# Nanobody replacements against a RelE/ParE family toxin

Our target is a bacterial type II toxin-antitoxin system RelE/ParE family toxin.

Target sequence: MSAVDHYAATAGPRVAAGFVDALEAALRHIGQHPRSGSPRFGQELDLPGLRCWGLKRYPYLAFYIEREDHIDLWRVLHSKQDIPAWLQGLAD

Starting nanobody, numbered sequentially along its chain: EVQLVESGGGLVQPGGSLTLSCAASGFTSGLLIMAWYRQAPGKKRELVAGITFFGSTKYMDSVKGRFTISRDNAKNSVYLQMNSLRAEDTAVYYCATSRKISPDAFRESYIDLWGQGTLVTVSS

Co-folded model of the target and the binder:
Amino acid sequence: MSAVDHYAATAGPRVAAGFVDALEAALRHIGQHPRSGSPRFGQELDLPGLRCWGLKRYPYLAFYIEREDHIDLWRVLHSKQDIPAWLQGLAD
Amino acid sequence: EVQLVESGGGLVQPGGSLTLSCAASGFTSGLLIMAWYRQAPGKKRELVAGITFFGSTKYMDSVKGRFTISRDNAKNSVYLQMNSLRAEDTAVYYCATSRKISPDAFRESYIDLWGQGTLVTVSS
Repeated sequence: MSAVDHYAATAGPRVAAGFVDALEAALRHIGQHPRSGSPRFGQELDLPGLRCWGLKRYPYLAFYIEREDHIDLWRVLHSKQDIPAWLQGLAD
Repeated sequence: EVQLVESGGGLVQPGGSLTLSCAASGFTSGLLIMAWYRQAPGKKRELVAGITFFGSTKYMDSVKGRFTISRDNAKNSVYLQMNSLRAEDTAVYYCATSRKISPDAFRESYIDLWGQGTLVTVSS
């Protein structure tokens, strides 16, 4: 279940729309300023190039890697999830 | 894991209309590109229309003015409204998605996941 589905199921459509807006802003920021994201998880997990950017007002992080001619968006994860497990493919 | 489920295909007369739908489920956050491709028998698969999370669109020339792509980011769904259908539109239509941010967002090589396809047949 996606983060959007979770908020829609628990708090209603207005909250889901707010999350979509926050995600849009984060993705737009990442596209414009890819080097502004935190490299901390990438450094800790030995995943070179991995950065993250937080969604405004939601406890979610967008994880991405800048490539030569594009940006790979890996995951958008809740900050309380086992982030190392999700990033290393240990959780589905 | 992300799954894509297409629906809305079928048999239609020339000049008719169909709406294709594709719903994404699973870990759908960050699906930046959603697109429709089609493949007719013996032909190469080709982009029909694509749309970014931000609403930017691309259409193949032969469908411009006849087809309209749209998406609902809250539902992780993409739609293709097909009007003025022609025999050459007969194909299996595939929903496709990408998590890549790029100025050339609609490269087929960027597609991360494909649906199983839905058949559209335009015949008298």

Every structure and outcome here comes from computational prediction, and none is measured.

## Ser29 to Phe and Lys100 to Tyr

Introduce Ser29 to Phe and Lys100 to Tyr into the binder, and what you get is a large decline in predicted binding. Originally, Ser29 in CDR1 touches target Val76, while Lys100 in CDR3 lies against target His70 and forms a salt bridge with Asp72. The variant has no reliable placement, and we cannot separate the two replacements. The starting nanobody remains our working design.

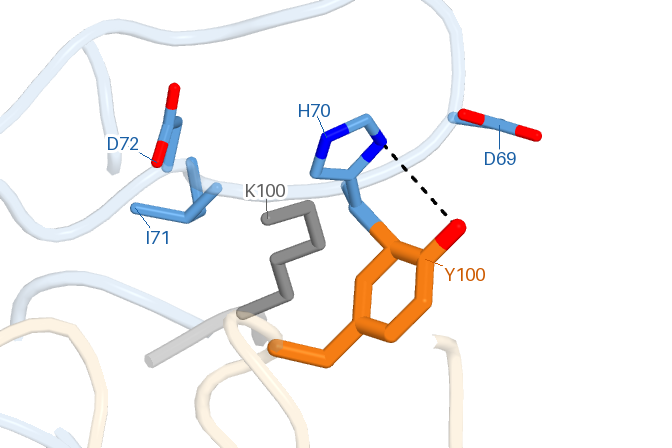
Lys100 to Tyr, with the old side chain gray, the new one orange, and target Asp69, His70, Ile71 and Asp72 blue. Here and below, any dashes link polar atoms that lie close in one sampled model; the text follows the consensus of the predictions, so the two can differ.

## Phe54 to Pro and Ile101 to Phe

The effect of Phe54 to Pro with Ile101 to Phe on predicted binding is negative. Phe54, in CDR2, covers Glu24, Leu27 and Arg28 on a target helix. Ile101, in CDR3, touches target Ile71, and their backbones share a hydrogen bond. The new pose is uncertain, but lost helix coverage or crowding at position 101 could be responsible.

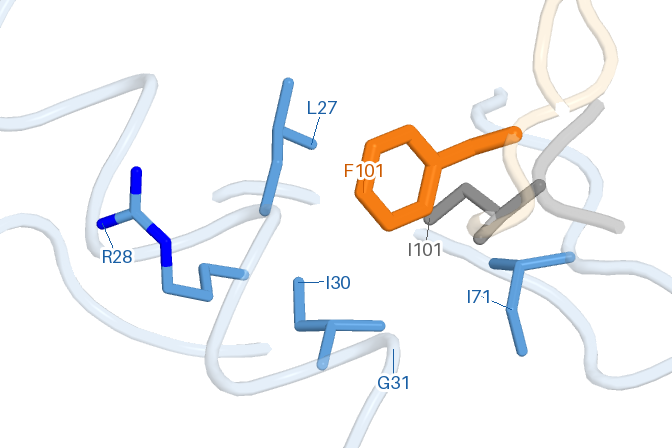
Ile101 to Phe, with target Leu27, Arg28, Ile30, Gly31 and Ile71.

## Phe53 to Val and Ile101 to Phe

A binder with Phe53 to Val and Ile101 to Phe is a weaker predicted hit than the working design. Phe53, in CDR2, spreads across target Val20, Leu23, Glu24 and Leu27. Valine probably reaches less of that largely hydrophobic surface, though we have no dependable pose, and Phe101 could account for the decline too.

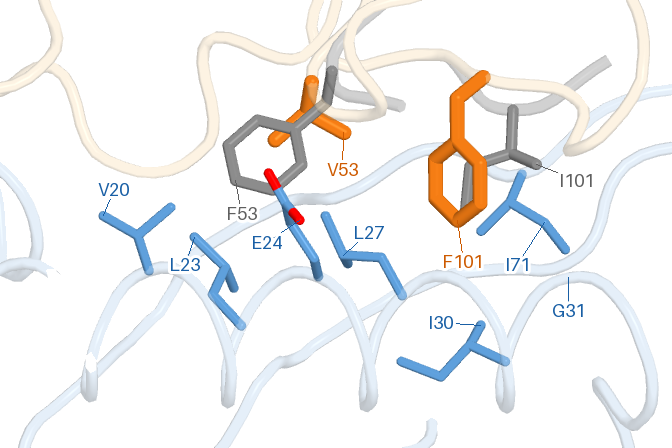
Phe53 to Val and Ile101 to Phe, with target Val20, Leu23, Glu24, Leu27 and Ile71.

## Ile101 to Thr and Arg107 to Lys

As a result of Ile101 to Thr and Arg107 to Lys, much predicted affinity is lost. Arg107, in CDR3, makes a salt bridge with Asp69 in a target loop. Lysine keeps the charge but changes the reach and geometry, while threonine offers target Ile71 less hydrophobic surface. Either might matter, and the variant's contacts remain unresolved.

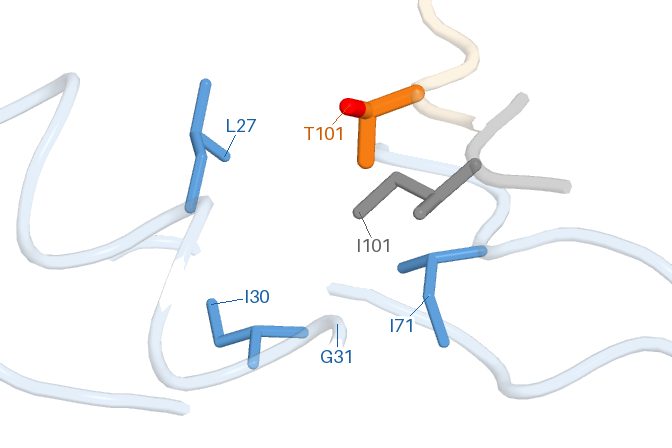
Ile101 to Thr, with target Leu27, Ile30, Gly31 and Ile71.

## Ile101 to Phe

Modeling suggests that, with Ile101 to Phe alone, the binder loses affinity for the target. No convincing pose emerges. Phenylalanine can in principle keep the backbone hydrogen bond to target Ile71, so the likelier problem is the ring's size or shape. This replacement is harmful by itself, which leaves the separate costs of Pro54 and Val53 unknown.

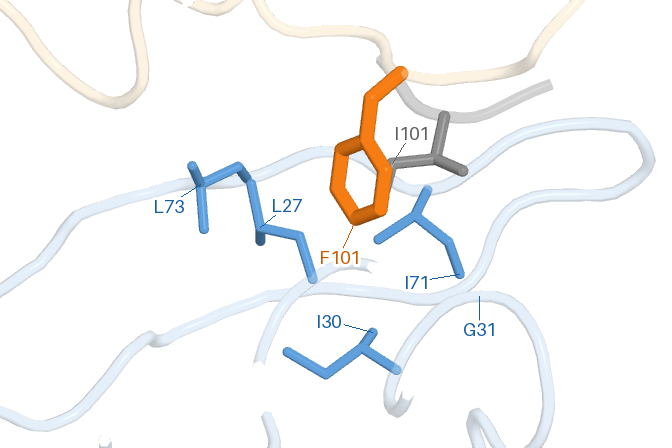
Ile101 to Phe, with target Leu27, Ile30, Gly31, Ile71 and Leu73.

## Arg107 to Asn and Tyr110 to His

Introduce Arg107 to Asn and Tyr110 to His, and you get a decline in predicted binding. Both original CDR3 residues hold target Asp69, the arginine by a salt bridge and the tyrosine by a hydrogen bond, and Tyr110 also rests on target His70. We cannot trust the new pose, but neutral asparagine and shorter histidine plausibly loosen that grip.

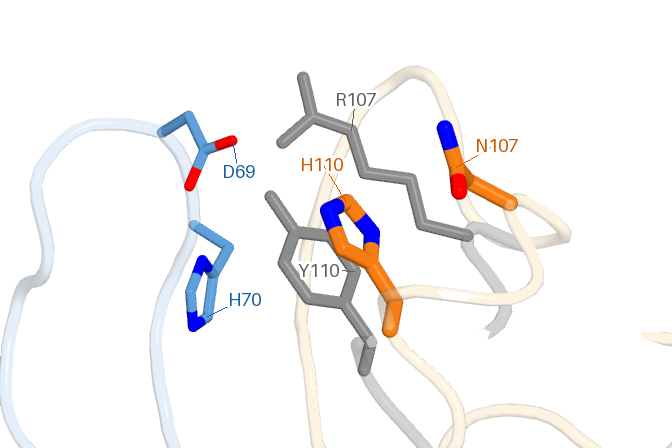
Arg107 to Asn and Tyr110 to His, with target Asp69 and His70.

## Phe53 to His and Lys100 to Ala

The effect of Phe53 to His with Lys100 to Ala on computed binding is strongly negative. Histidine brings a more polar ring to the position facing target Leu23 and Leu27, and alanine cannot form the salt bridge to target Asp72. Both are reasonable suspects in a variant that the prediction cannot place securely.

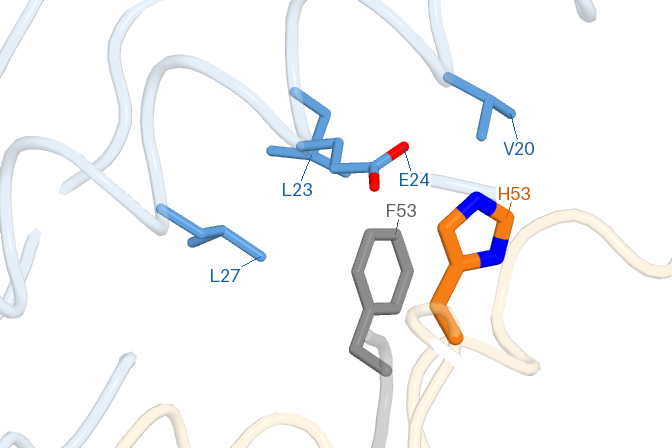
Phe53 to His, with target Val20, Leu23, Glu24 and Leu27.

## Lys100 to Tyr

A binder with only Lys100 to Tyr is a far weaker predicted hit than the working design. Lysine suits this spot, offering a hydrocarbon stem to target His70 and a positive tip to Asp72. Tyrosine is bulky and neutral, which may be why no clear pose appears. This replacement would be enough to explain our first variant, so that result says little about Phe29.

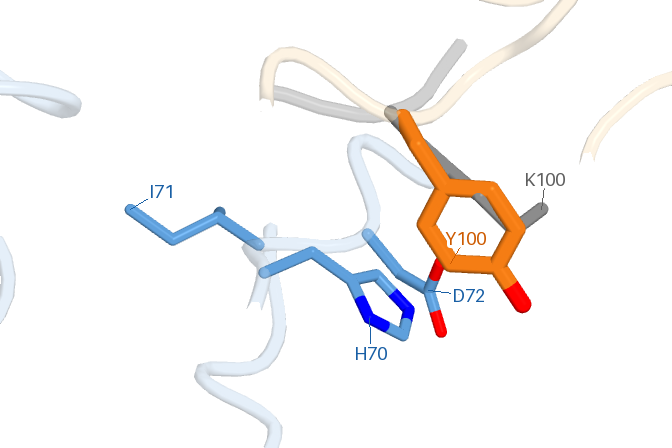
Lys100 to Tyr, laid onto the earlier design's pose, with target His70, Ile71 and Asp72.

## Leu32 to Trp and Ile101 to His

As a result of Leu32 to Trp and Ile101 to His, predicted affinity is lost. Leu32, in CDR1, touches both Leu27 on the target helix and Leu73 on the target strand. Tryptophan may be too large there, and histidine may fit poorly beside target Ile71. Without a reliable structure, both remain guesses.

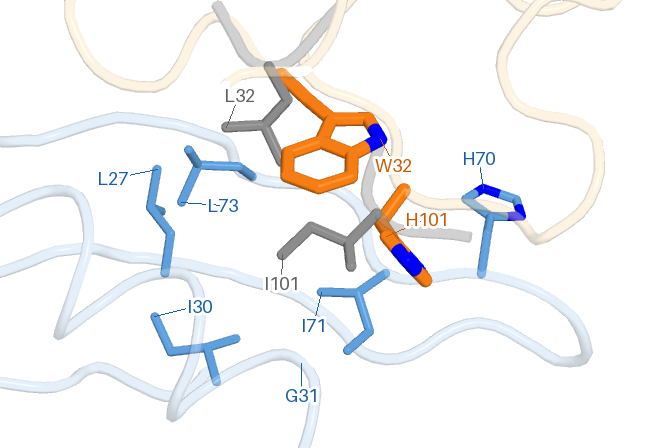
Leu32 to Trp and Ile101 to His, laid onto the earlier design's pose, with target Leu27, Ile71 and Leu73.

## Ile101 to Met and Ser102 to Lys

Modeling suggests that, with Ile101 to Met and Ser102 to Lys, the binder loses affinity. The original CDR3 residues sit against target Ile71 and His70 respectively, and the new contacts are uncertain. Methionine is hydrophobic but lacks isoleucine's compact branching, and lysine needs much more room than serine, so either could disturb the fit. We are still working from the starting sequence.

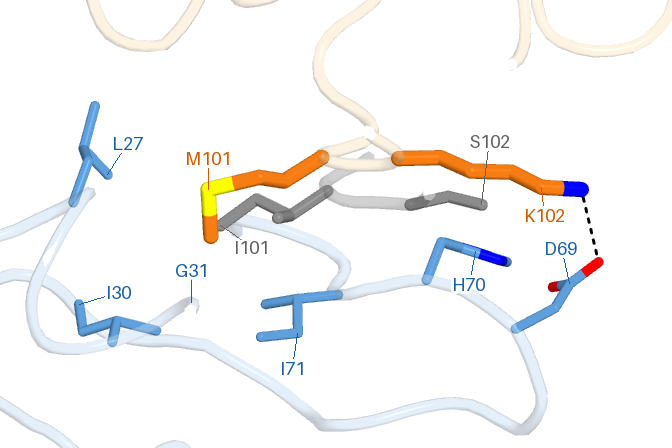
Ile101 to Met and Ser102 to Lys, with target Leu27, Ile30, Asp69, His70 and Ile71.

## Phe27 to Asn and Ser29 to Phe

Introduce Phe27 to Asn and Ser29 to Phe, and what you get is an improvement in predicted binding. In CDR1, Phe27 has no consistent contact with the target, whereas Asn27 leans on target Arg75. And where Ser29 reaches only target Val76, Phe29 also meets Ser2, Ala3, Val4, Phe19 and Leu23.

The ring appears to fill a mostly hydrophobic patch that serine leaves unused. That is an attractive explanation, although the gain belongs to the pair. Both replacements enter the working design.

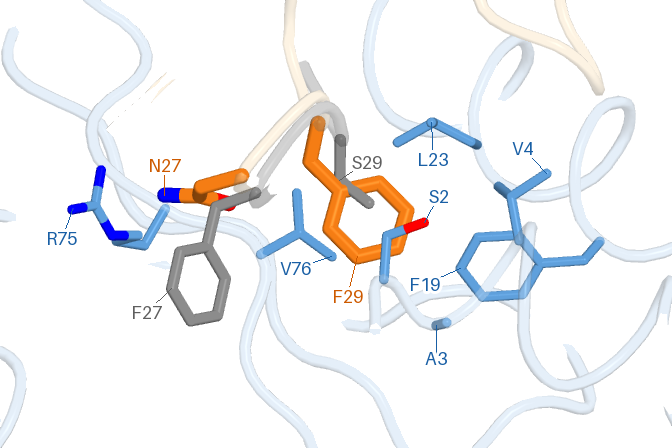
Phe27 to Asn and Ser29 to Phe, with target Ser2, Ala3, Val4, Phe19, Leu23, Arg75 and Val76.

## Phe54 to Pro and Lys100 to Gly

The effect of Phe54 to Pro with Lys100 to Gly on predicted binding is sharply negative. We remove both the ring lying over target Glu24, Leu27 and Arg28 and the charge paired with target Asp72. Proline also restricts a backbone while glycine loosens it, so the loops may change shape. The variant has no well-defined pose, and we keep neither replacement.

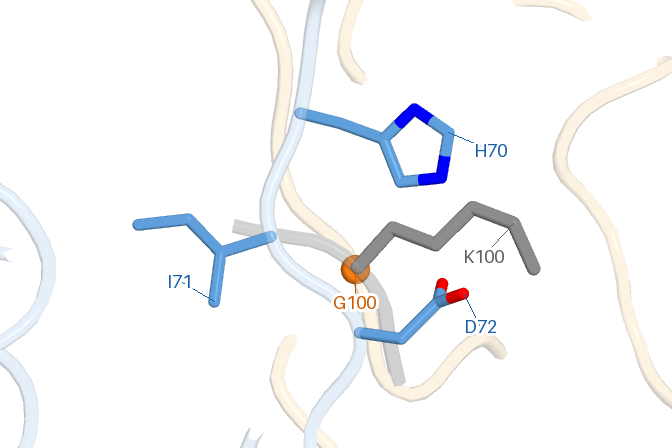
Lys100 to Gly, laid onto the earlier design's pose, with target His70, Ile71 and Asp72.

## Asn27 to Leu and Arg99 to Pro

A binder with Asn27 to Leu and Arg99 to Pro is a much weaker predicted hit than the working design. Arg99, in CDR3, hydrogen-bonds backbone to backbone with target Leu73. Proline lacks an amide hydrogen and fits poorly into paired strands, so it could disrupt that link. Leucine also removes a polar neighbor of target Arg75, and the uncertain pose cannot tell us which matters more.

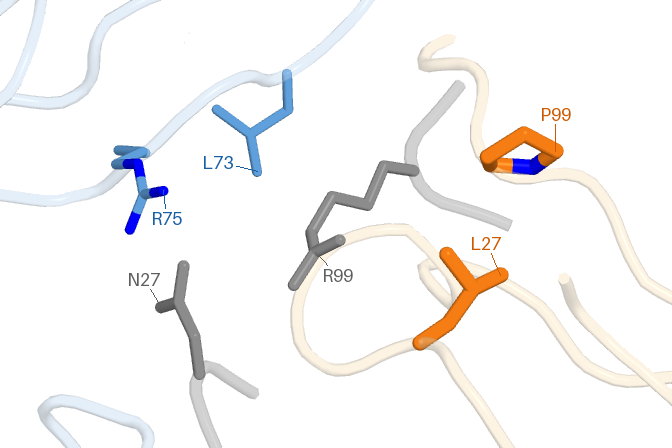
Asn27 to Leu and Arg99 to Pro, with target Leu73 and Arg75.

## Phe29 to Ile and Lys100 to Ile

As a result of Phe29 to Ile and Lys100 to Ile, a great deal of computed affinity is lost. Ile29 may fill less of the patch around target Val4, Phe19 and Val76, though no credible pose shows it. Ile100 gives up the charge facing target Asp72, and every variant lacking that lysine has fallen steeply, so we cannot judge Ile29 separately.

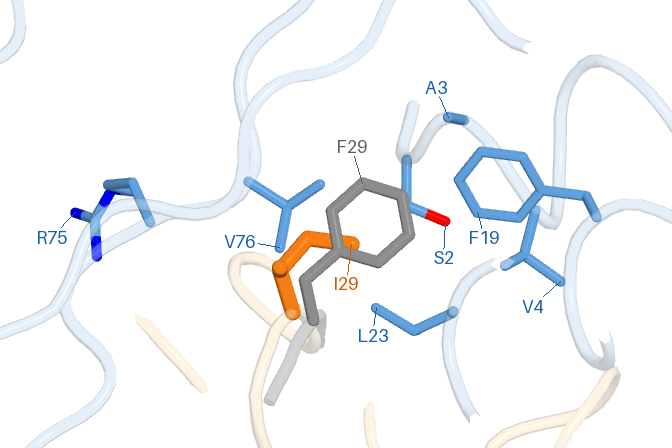
Phe29 to Ile, laid onto the earlier design's pose, with target Ala3, Val4, Phe19, Leu23 and Val76.

## Leu32 to Ile and Arg99 to Tyr

Modeling suggests that, with Leu32 to Ile and Arg99 to Tyr, the binder gains affinity. Ile32 keeps the contact with target Leu27 but drops the one with Leu73, while Tyr99 preserves the backbone hydrogen bond to target Leu73. These contacts do not explain the gain. Both replacements join Asn27 and Phe29 in the working design.

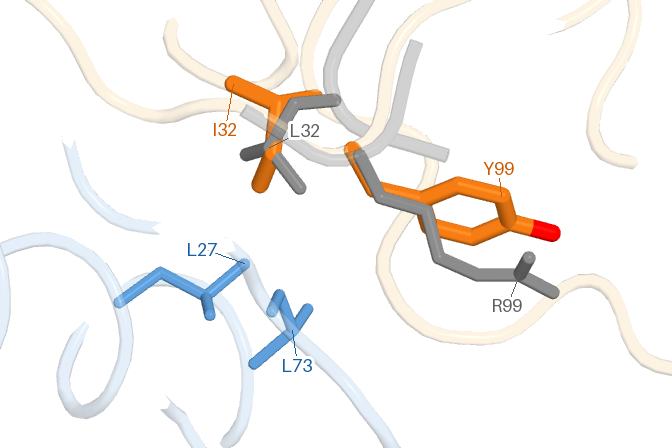
Leu32 to Ile and Arg99 to Tyr, with target Leu27 and Leu73.

## Ile32 to Gly and Phe53 to Leu

Introduce Ile32 to Gly and Phe53 to Leu, and you get a steep decline in predicted binding. Ile32 and Phe53 both press on target Leu27, with the ring also covering Leu23 and Glu24. Removing one side chain and shrinking the other probably leaves this helix face poorly covered, although the variant cannot be positioned with confidence.

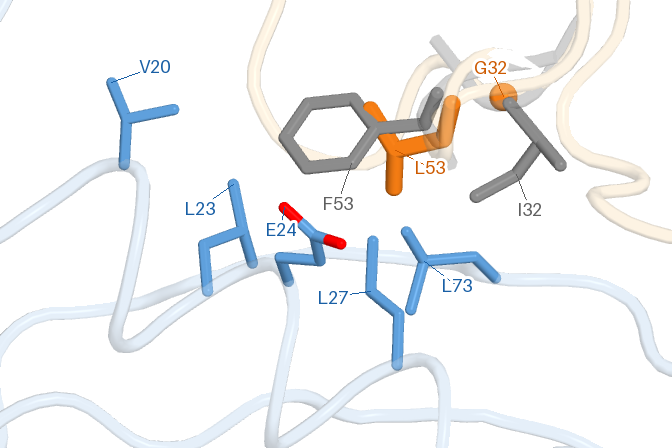
Ile32 to Gly and Phe53 to Leu, laid onto the earlier design's pose, with target Val20, Leu23, Glu24, Leu27 and Leu73.

## Asn27 to Asp

The effect of Asn27 to Asp on predicted binding is roughly neutral. A simple contact with target Arg75 becomes a salt bridge. Why might that bring no benefit? Charged groups must shed some water to pair, and that cost may cancel the attraction. The working design keeps Asn27.

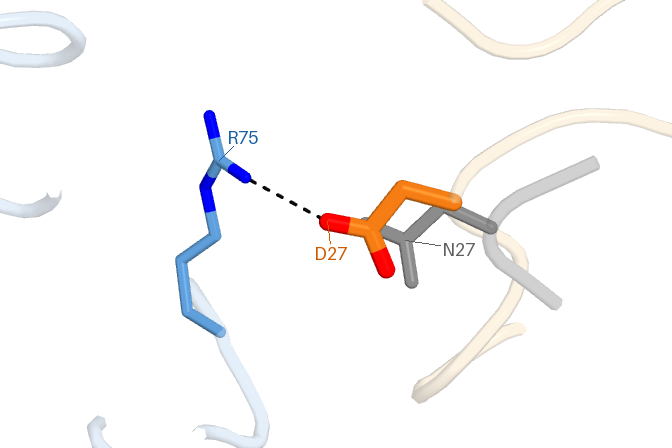
Asn27 to Asp, with target Arg75.

## Tyr99 to Lys and Ile101 to Gln

A binder with Tyr99 to Lys and Ile101 to Gln is a far weaker predicted hit than the working design. These positions make the backbone hydrogen bonds to target Leu73 and Ile71. Both new residues could in principle do the same, yet no trustworthy pose emerges. Polar glutamine may be a poor substitute for isoleucine, though Lys99 could contribute too.

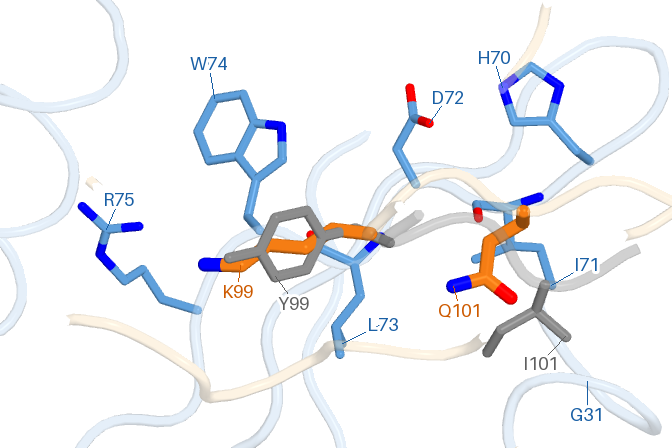
Tyr99 to Lys and Ile101 to Gln, laid onto the earlier design's pose, with target Gly31 and His70 through Arg75.

## Tyr99 to Arg

As a result of Tyr99 to Arg, predicted affinity is gained. The restored arginine keeps the backbone hydrogen bond to target Leu73 and also nestles against that residue. This packing may outweigh two apparent costs: Arg99 sits near the like charge of target Arg75, and binder Tyr110 loses its hydrogen bond to the backbone of target Asp69.

We carry Arg99 forward. Since arginine does better than tyrosine here, the earlier paired gain probably comes from Ile32.

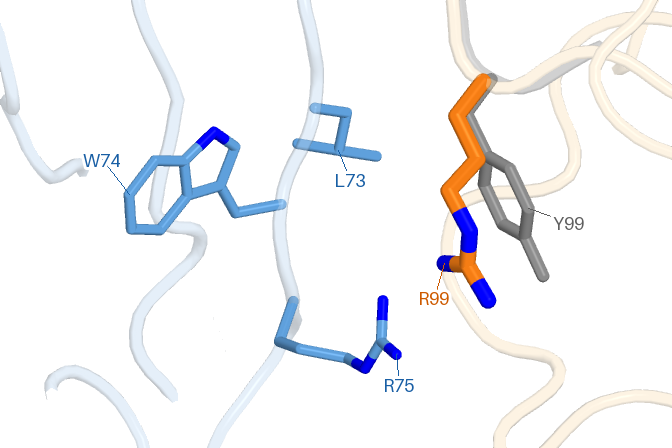
Tyr99 to Arg, with target Leu73, Trp74 and Arg75.

## What this target wants from a binder

The best design overall carries Phe27 to Asn, Ser29 to Phe and Leu32 to Ile. Its predicted binding is far better than the starting nanobody's, with moderate confidence in the modelled interface.

Final sequence: EVQLVESGGGLVQPGGSLTLSCAASGNTFGLIIMAWYRQAPGKKRELVAGITFFGSTKYMDSVKGRFTISRDNAKNSVYLQMNSLRAEDTAVYYCATSRKISPDAFRESYIDLWGQGTLVTVSS

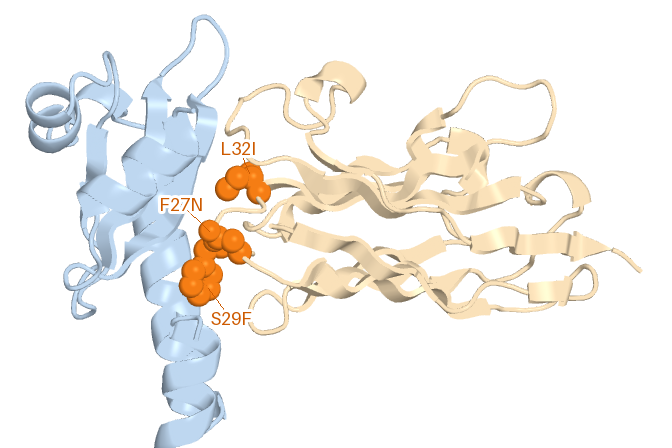
The whole final complex, with the target pale blue, the binder pale orange, and side chains that differ from the start as orange spheres.

Along the target's strand and adjoining loop, the predictions favor a CDR3 that combines backbone pairing with positive charge. Binder positions 99 and 101 hydrogen-bond to target Leu73 and Ile71, with arginine preferred over tyrosine at 99 and compact, hydrophobic isoleucine at 101. Lys100 pairs with target Asp72, and Arg107 with target Asp69, while Ser102 and Tyr110 lie against target His70.

On the helices, the predictions favor hydrophobic coverage. That means an aromatic Phe29 against target Ala3, Val4, Phe19 and the strand's Val76, a branched Ile32 on target Leu27, and the rings of Phe53 and Phe54 around that same leucine. Binder position 27 accepts either asparagine or aspartate beside target Arg75.

The clearest things to avoid, each predicted to hurt on its own, are tyrosine at 100 and phenylalanine at 101. Paired replacements also argue, less directly, against any loss of Lys100, polar residues at 101, proline at 54 or 99, smaller side chains at 32 and 53, and disturbing the residues that hold target Asp69.